# Side-chain edits in a minibinder against ribosomal protein uS11

The target is bacterial small ribosomal subunit protein uS11.

Target sequence: MAKKGVQQKSKKKKAAPEKAVVHIHSTFNNTIITLTDTEGRPIIWSSSGSVGFKGTKKGTPYAAQLASDRLAKEALSLGVKRVDVYVKGPGSGRESAIRALQAAGLNVETIKDVTPIPHNGCRPKKKRF

Starting binder sequence: SEAERQKALYSAKELRQMLLDEVGAFGRVLIKEGVEGAREKAARMKRAIREGDPDRLIAAMRELKEEMKDREDLVYIIDAIIRTARAFKRAQQ

Here is the predicted structure of the unmutated complex.
């Protein structure tokens, strides 16, 4: 006997807009990736720590790639299709995180590096002390 | 020490900006996680950074760490911020 017919509500309806914003903040210690709507309200986040990396490997390009891939897949499942990407920070994983968004299937419409320039604008000296 | 030499690769101004950016990103995480007073907490931490007071930032981060000790993912972000704050403190000296 089949169950009684009930009006099936669509499960897993989109909880996010089709257009959203990805904020990638990469440091030598960690990469934090946030998905927001266009008004800046956070929808989901991921980080190198949340994908299970410990210690000094949290800032590696691979950790950033995994964090970004996880976020992108969740964003797609929520109905996100198109994103603008804002990138901040000096970490080495920025490009890997962006590529992971694209590889997962998000349409990356713009990429902007919004790292603020310090007051003096100087880069670190390369010489030892 | 070697750690002190590596921290001297970045100026205090550069480390302050790194901290401001990192706390900004963490503020978005706190908002998403529904932490009570997330915006006010982030603003207070940023003020400590702008005023050049990493000890006040570290104290605030340790308080959050205790509140969130069961959340290993958040604790990792907190610890990363504390490491950068310690570098900022050394660069001021």
């Amino acid at each position: 006997m089949a169950k009684k017919g009930v009006q099936q509500k669509s499960k897993k309806k989109k909880a996010a807009p089709e257009k959203a914003v990805v904020h990638i903040h990469s440091t030598f210690n960690n990469t934090i990736i946030t998905l927001t709507d266009t008004e800046g309200r956070p929808i989901i986040w991921s980080s190198s720590g949340s994908v299970g990396f410990k210690g000094t490997k949290k800032g590696t390009p691979y950790a950033a790639q995994l964090a970004s891939d996880r976020l992108a897949k969740e964003a797609l499942s929520l109905g996100v299709k198109r994103v603008d990407v804002y990138v901040k920070g000096p970490g080495s994983g920025r490009e890997s995180a962006i590529r992971a968004l694209q590889a997962a299937g998000l349409n990356v419409e713009t990429i902007k590096d919004v790292t603020p320039i310090p007051h003096n604008g100087c880069r670190p000296k390369k010489k030892r002390f | 020490s070697e750690a002190e030499r590596q921290k001297a690769l970045y100026s205090a101004k550069e480390l302050r900006q790194m901290l401001l950016d990192e706390v900004g990103a963490f503020g978005r995480v706190l908002i998403k996680e529904g932490v009570e007073g997330a915006r006010e907490k982030a603003a207070r931490m940023k003020r400590a950074i702008r005023e050049g007071d990493p000890d006040r930032l570290i104290a605030a981060m340790r308080e959050l760490k205790e509140e969130m000790k069961d959340r290993e993912d958040l604790v990792y972000i907190i610890d990363a911020i504390i490491r950068t704050a310690r570098a900022f403190k050394r660069a001021q000296q």

All structures and outcomes here are computed predictions, not assay measurements.

## 1. R83L

R83L is predicted to weaken binding sharply relative to the starting binder, which remains the working design. Binder R83, in helix 5, only grazes target N29, and the leucine mutant cannot be placed reliably. So slight a contact does not explain the loss.

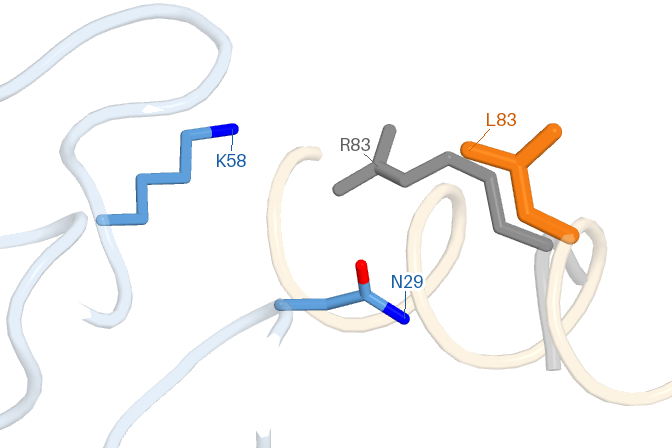
R83L overlaid on the earlier pose, with the old side chain gray, the new one orange and target N29 and K58 blue. In every panel, a dashed line is a polar contact in that particular model; the text counts only contacts that most of the models share.

## 2. R83S

With R83S, predicted affinity is essentially unchanged, and the edit is not kept. Serine brushes target N29 as arginine does, while binder K7 and M18 gain packing against target F28. Neither length nor positive charge appears necessary at position 83.

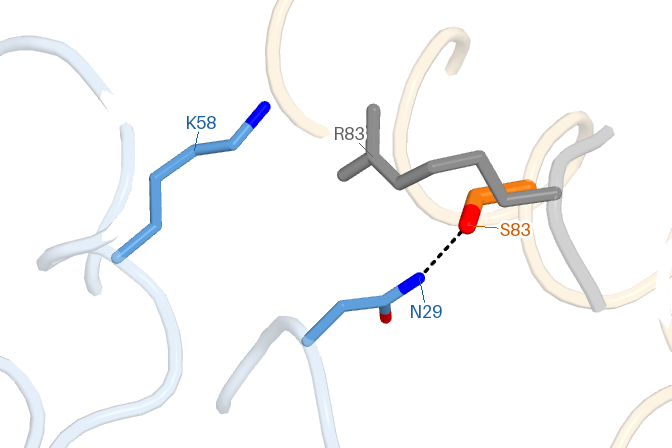
R83S beside target N29 and K58.

## 3. R83M

The R83M mutant underperforms heavily in silico and is dropped. Arginine's marginal contact with target N29 gives way to an uncertain binding mode. Together with leucine and serine, this suggests that binder position 83 prefers a polar side chain in the working design.

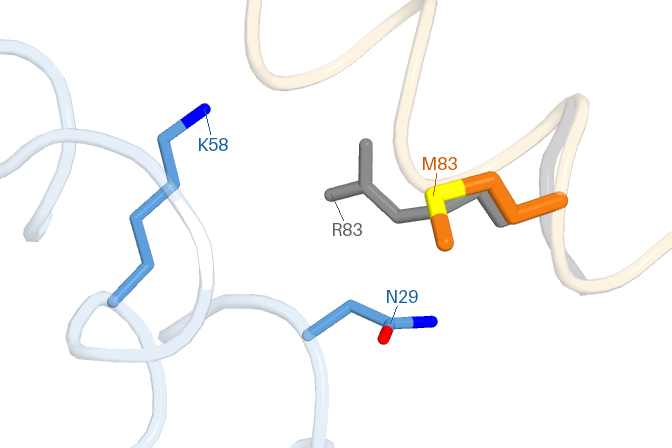
R83M overlaid on the earlier pose near target N29 and K58.

## 4. R16V

Predicted affinity falls steeply with R16V, so arginine stays. Binder R16 has no stable target contact to account for the mutant's failure to dock convincingly. Valine's low helix propensity may unsettle helix 2.

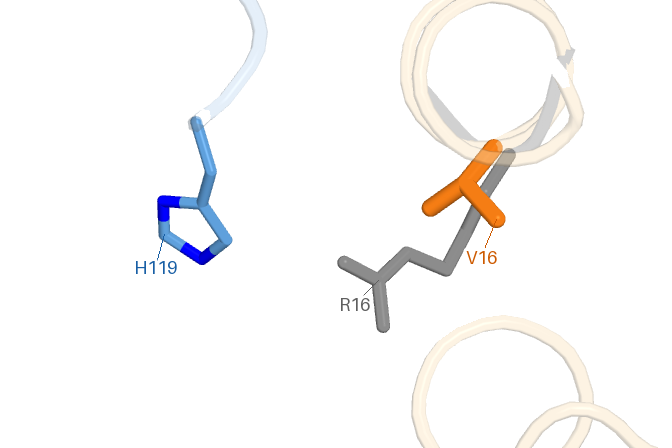
R16V superimposed on the earlier pose near target H119.

## 5. A25G, F26Y and V29L

Together, A25G, F26Y and V29L are predicted to weaken binding greatly, and none is kept. In binder helix 2, A25 rests against target H25 and I32, F26 grazes target I32, and V29 meets target W45. The mutant has no dependable placement. Glycine could loosen the helix and leucine could crowd the tryptophan, but their effects are not separated here.

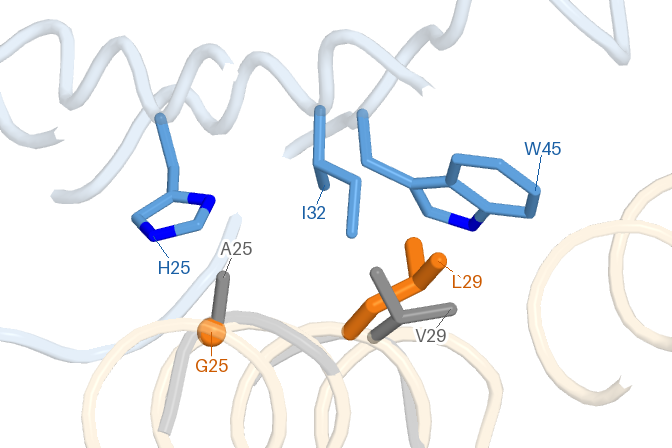
A25G and V29L overlaid on the earlier pose with target H25, I32 and W45.

## 6. R83K

R83K performs about as well as the working design in silico and is not adopted. Lysine packs against target N29, which arginine only brushes, and the binder shifts. The result fits a tolerance for polar residues here, with no evident reward for the closer contact.

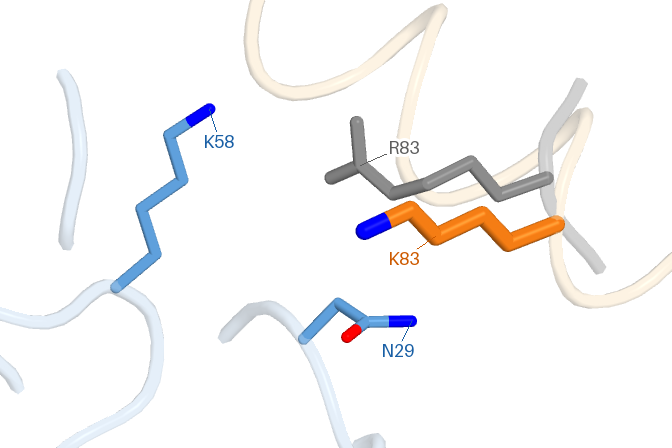
R83K with target N29 and K58.

## 7. K13L

K13L brings a large fall in predicted affinity and is discarded. Binder K13, in helix 2, scarcely reaches target H119, and the leucine mutant lacks a well-defined complex. The contacts leave this loss unexplained.

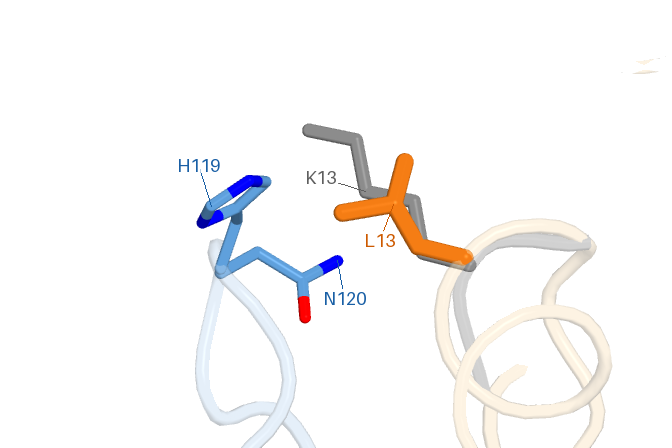
K13L laid over the earlier pose beside target H119 and N120.

## 8. D73H

The D73H mutant underperforms by a wide margin in silico, so aspartate remains. Binder D73, in helix 5, lies against target W45 and S50, whereas histidine yields no reliable pose. A bulkier ring without the negative charge may fit this site poorly.

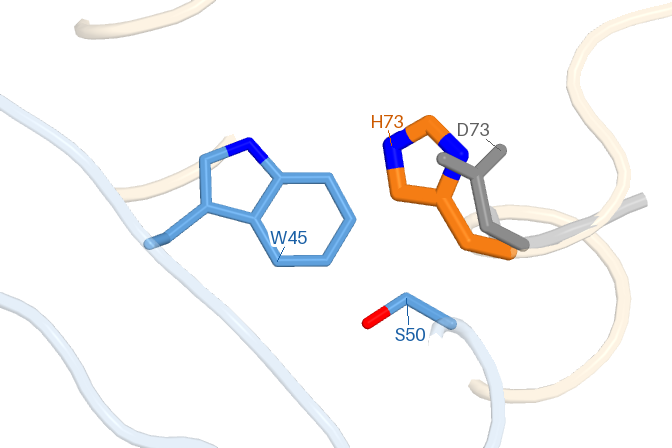
D73H overlaid on the earlier pose with target W45 and S50.

## 9. E72Y

E72Y is predicted to weaken binding severely and is rejected. Binder E72, in helix 5, forms a salt bridge with target K54. Neutral tyrosine cannot replace that charge pairing, which may be why the mutant's placement is uncertain.

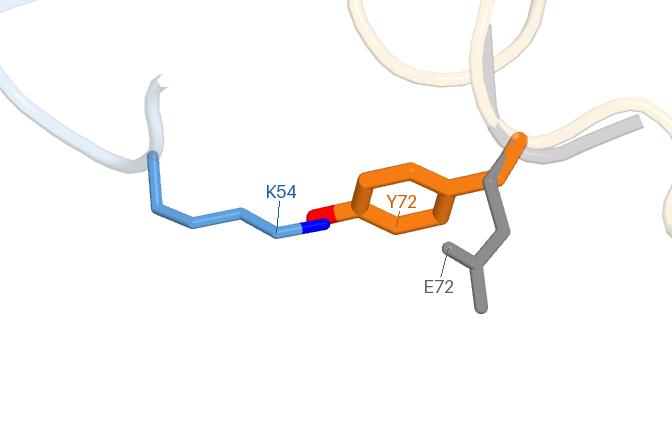
E72Y superimposed on the earlier pose beside target K54.

## 10. L9I, E33D and R83M

Predicted affinity falls sharply when L9I, E33D and R83M are combined, and the working design stands. Binder L9 and R83 graze target P124 and N29 respectively, while binder E33 packs against and hydrogen-bonds to target W45. No trustworthy complex emerges for the mutant. Aspartate may be too short for that hydrogen bond, but R83M alone already produces a large loss.

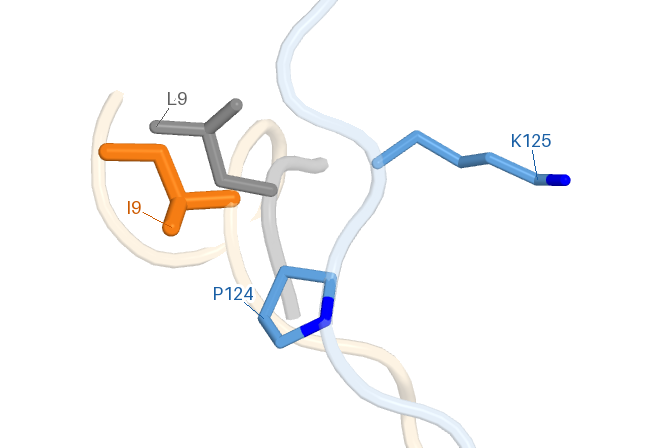
L9I overlaid on the earlier pose near target P124 and K125.

## 11. R16Y, E33M and I77Q

The mutant carrying R16Y, E33M and I77Q greatly underperforms in silico and is set aside. Its binding mode is unresolved. Binder R16 has no lasting contact, but methionine would forfeit E33's hydrogen bond to target W45. Glutamine would also put a polar amide where binder I77 meets target I32, W45 and S47. Any of these edits could contribute.

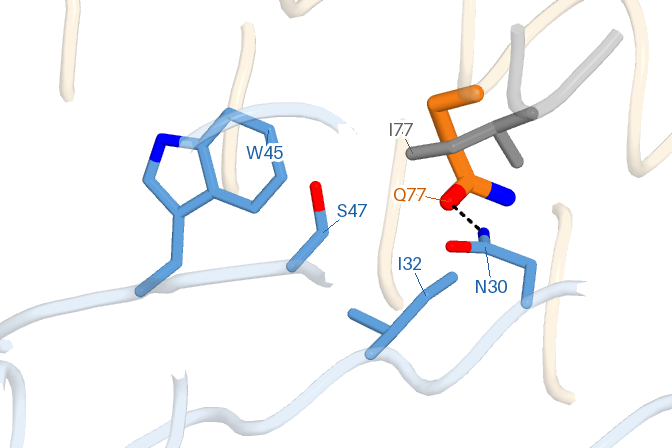
I77Q with target N30, I32, W45 and S47.

## 12. R5K, E22L and Y76N

Combining R5K, E22L and Y76N is predicted to weaken binding substantially, and none carries forward. Binder R5 makes no steady contact, E22 brushes target H25 and T27, and binder Y76 lies against target G49 and K58. The mutant does not dock reliably. Losing tyrosine's broad ring is a plausible cause, though it is not isolated.

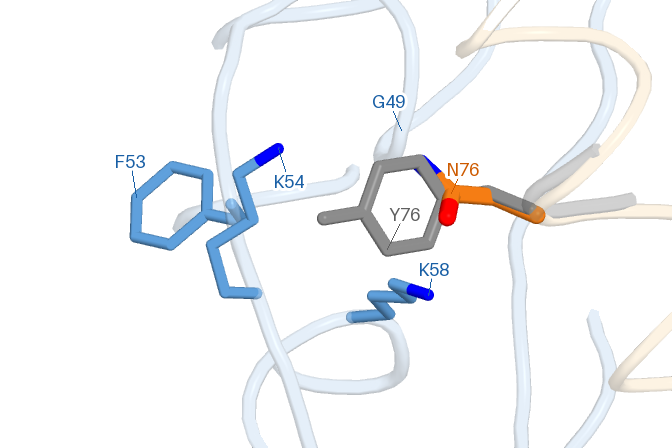
Y76N laid over the earlier pose with target G49, F53, K54 and K58.

## 13. V29L

V29L alone makes predicted affinity fall steeply, so valine is retained. Binder V29 sits against target W45, while the leucine mutant has no credible pose, suggesting little room for a longer side chain. This edit could suffice to explain mutant 5.

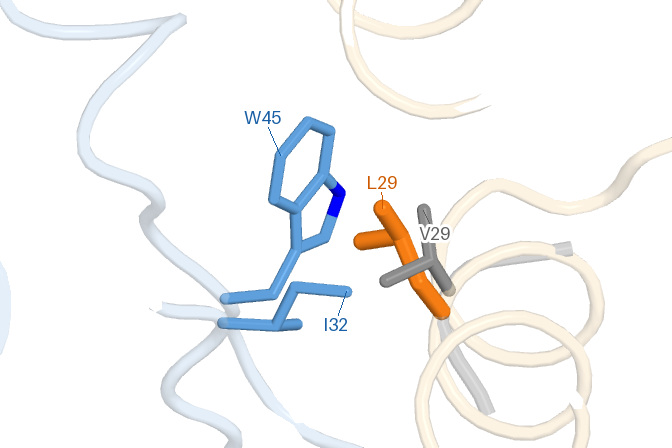
V29L overlaid on the earlier pose beside target I32 and W45.

## 14. R16F, D21V and D73E

With R16F, D21V and D73E, the mutant underperforms in silico and is not kept. Binder R16 has no regular partner, but D21 contacts target H25 and forms a salt bridge with target K88, a pairing unavailable to valine. Glutamate preserves binder D73's charge but adds length beside target W45 and S50. The mutant's pose is uncertain, and the loss cannot be assigned to one edit.

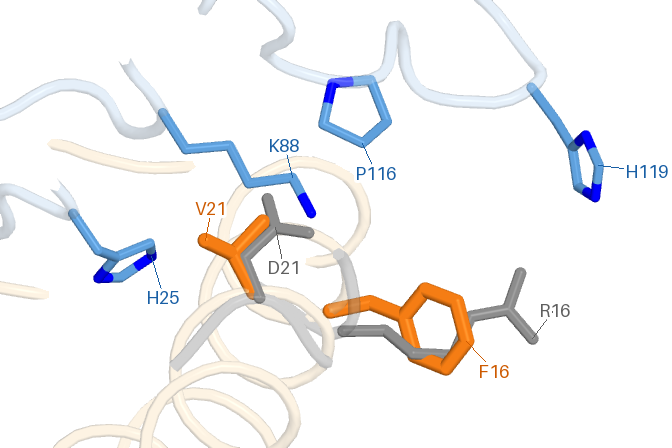
D21V and R16F superimposed on the earlier pose with target H25, K88, P116 and H119.

## 15. Y76A

Y76A is predicted to weaken binding drastically, and tyrosine stays. Alanine removes the ring that rests on target G49 and K58, leaving no dependable complex. This supports the inference from mutant 12 that binder position 76 needs a large packing surface.

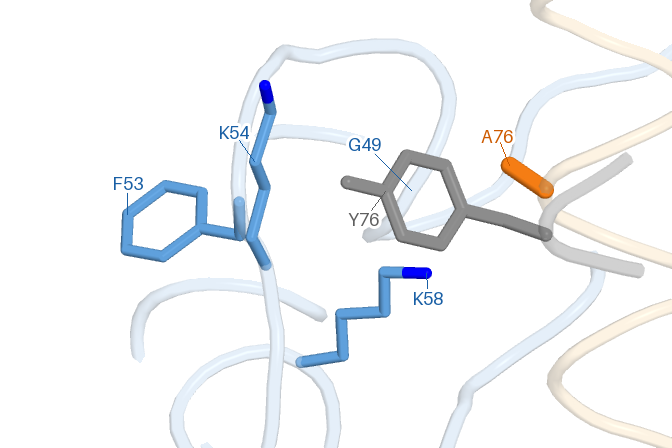
Y76A with target G49, F53, K54 and K58.

## 16. K32I

K32I is predicted to strengthen binding greatly, and this mutant becomes the working design. Binder K32, in helix 2, packs against target P42, I43 and W45 and hydrogen-bonds to the I43 backbone. Isoleucine gives up that bond, keeps the packing and adds target I44. A branched hydrocarbon probably suits this nonpolar stretch better than a charged lysine does.

Elsewhere, target R123 gains a backbone hydrogen bond with binder L9 and a salt bridge with binder E14, which may also contribute.

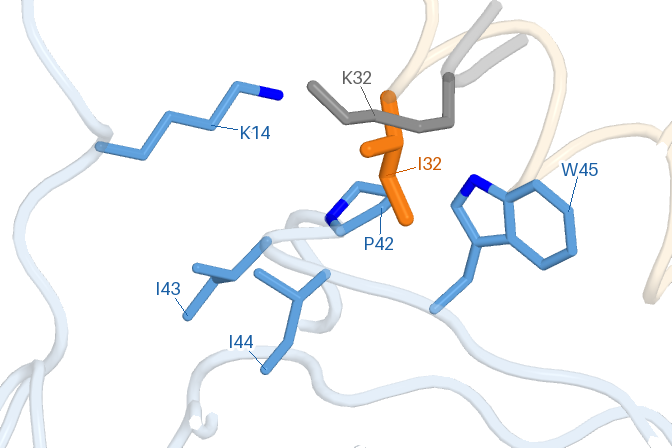
K32I with target K14, P42, I43, I44 and W45.

## 17. A25T, A80D and R83M

Predicted affinity rises when A25T, A80D and R83M are added to the working design, and all are kept. Binder T25 retains alanine's packing against target H25 and I32 and adds a hydrogen bond to H25. Where binder A80 only grazes target N29 and N30, D80 packs against N29 and hydrogen-bonds to target T27 and N29. Binder M83, like arginine, merely brushes N29.

The binder also shifts. Its K7 now meets target F28, its E22 meets target H25, and its R28 hydrogen-bonds to target T34. The links to target R123 disappear, as does binder D73's packing against target S50.

The new hydrogen bonds plausibly explain the gain, though no edit is isolated. R83M is harmful alone in the starting binder, so its effect apparently depends on context or is outweighed here.

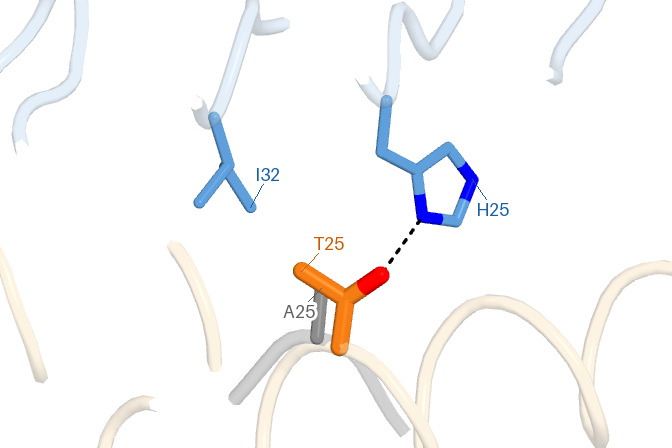
A25T beside target H25 and I32.

## Final design and target preferences

The best design overall is mutant 17, which carries A25T, K32I, A80D and R83M. It far outperforms the starting binder in silico, and its interface is modelled with confidence.

Final sequence: SEAERQKALYSAKELRQMLLDEVGTFGRVLIIEGVEGAREKAARMKRAIREGDPDRLIAAMRELKEEMKDREDLVYIIDDIIMTARAFKRAQQ

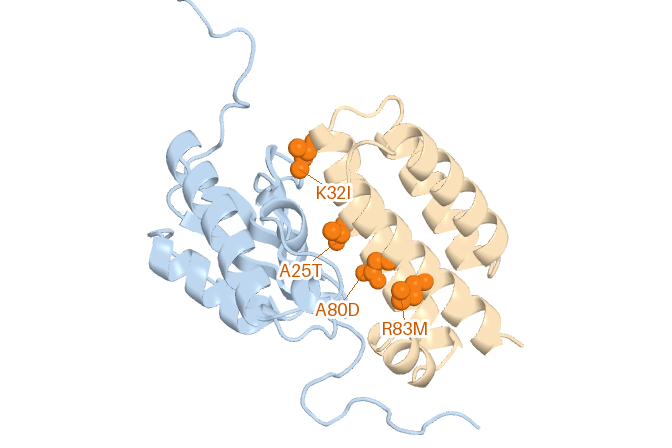
The final complex, with the target pale blue, the binder pale orange and side chains that differ from the start as orange spheres.

The predictions favor a closely fitted hydrophobic center, supplied by binder helices 2 and 5. Binder V29, I32, L74 and I77 surround target W45, and binder E33 hydrogen-bonds to it. The clearest preferences are for isoleucine over lysine at binder position 32, along target P42 to W45, and for compact valine at 29. Position 76 appears to need a large side chain such as tyrosine, which in the final complex lies against target N29, N30 and K58.

Around this center, the models favor short polar side chains with matching partners: binder D21 with target K88, binder T25 with target H25, and binder D80 with target T27 and N29. Support for these comes only from combined edits.

The predictions argue against leucine at binder position 29, a small residue at 76, and aromatic replacements for the acidic E72 and D73. They also discourage isolated hydrophobic swaps at binder K13, R16 and R83, where even a residue with little target contact can be costly to change.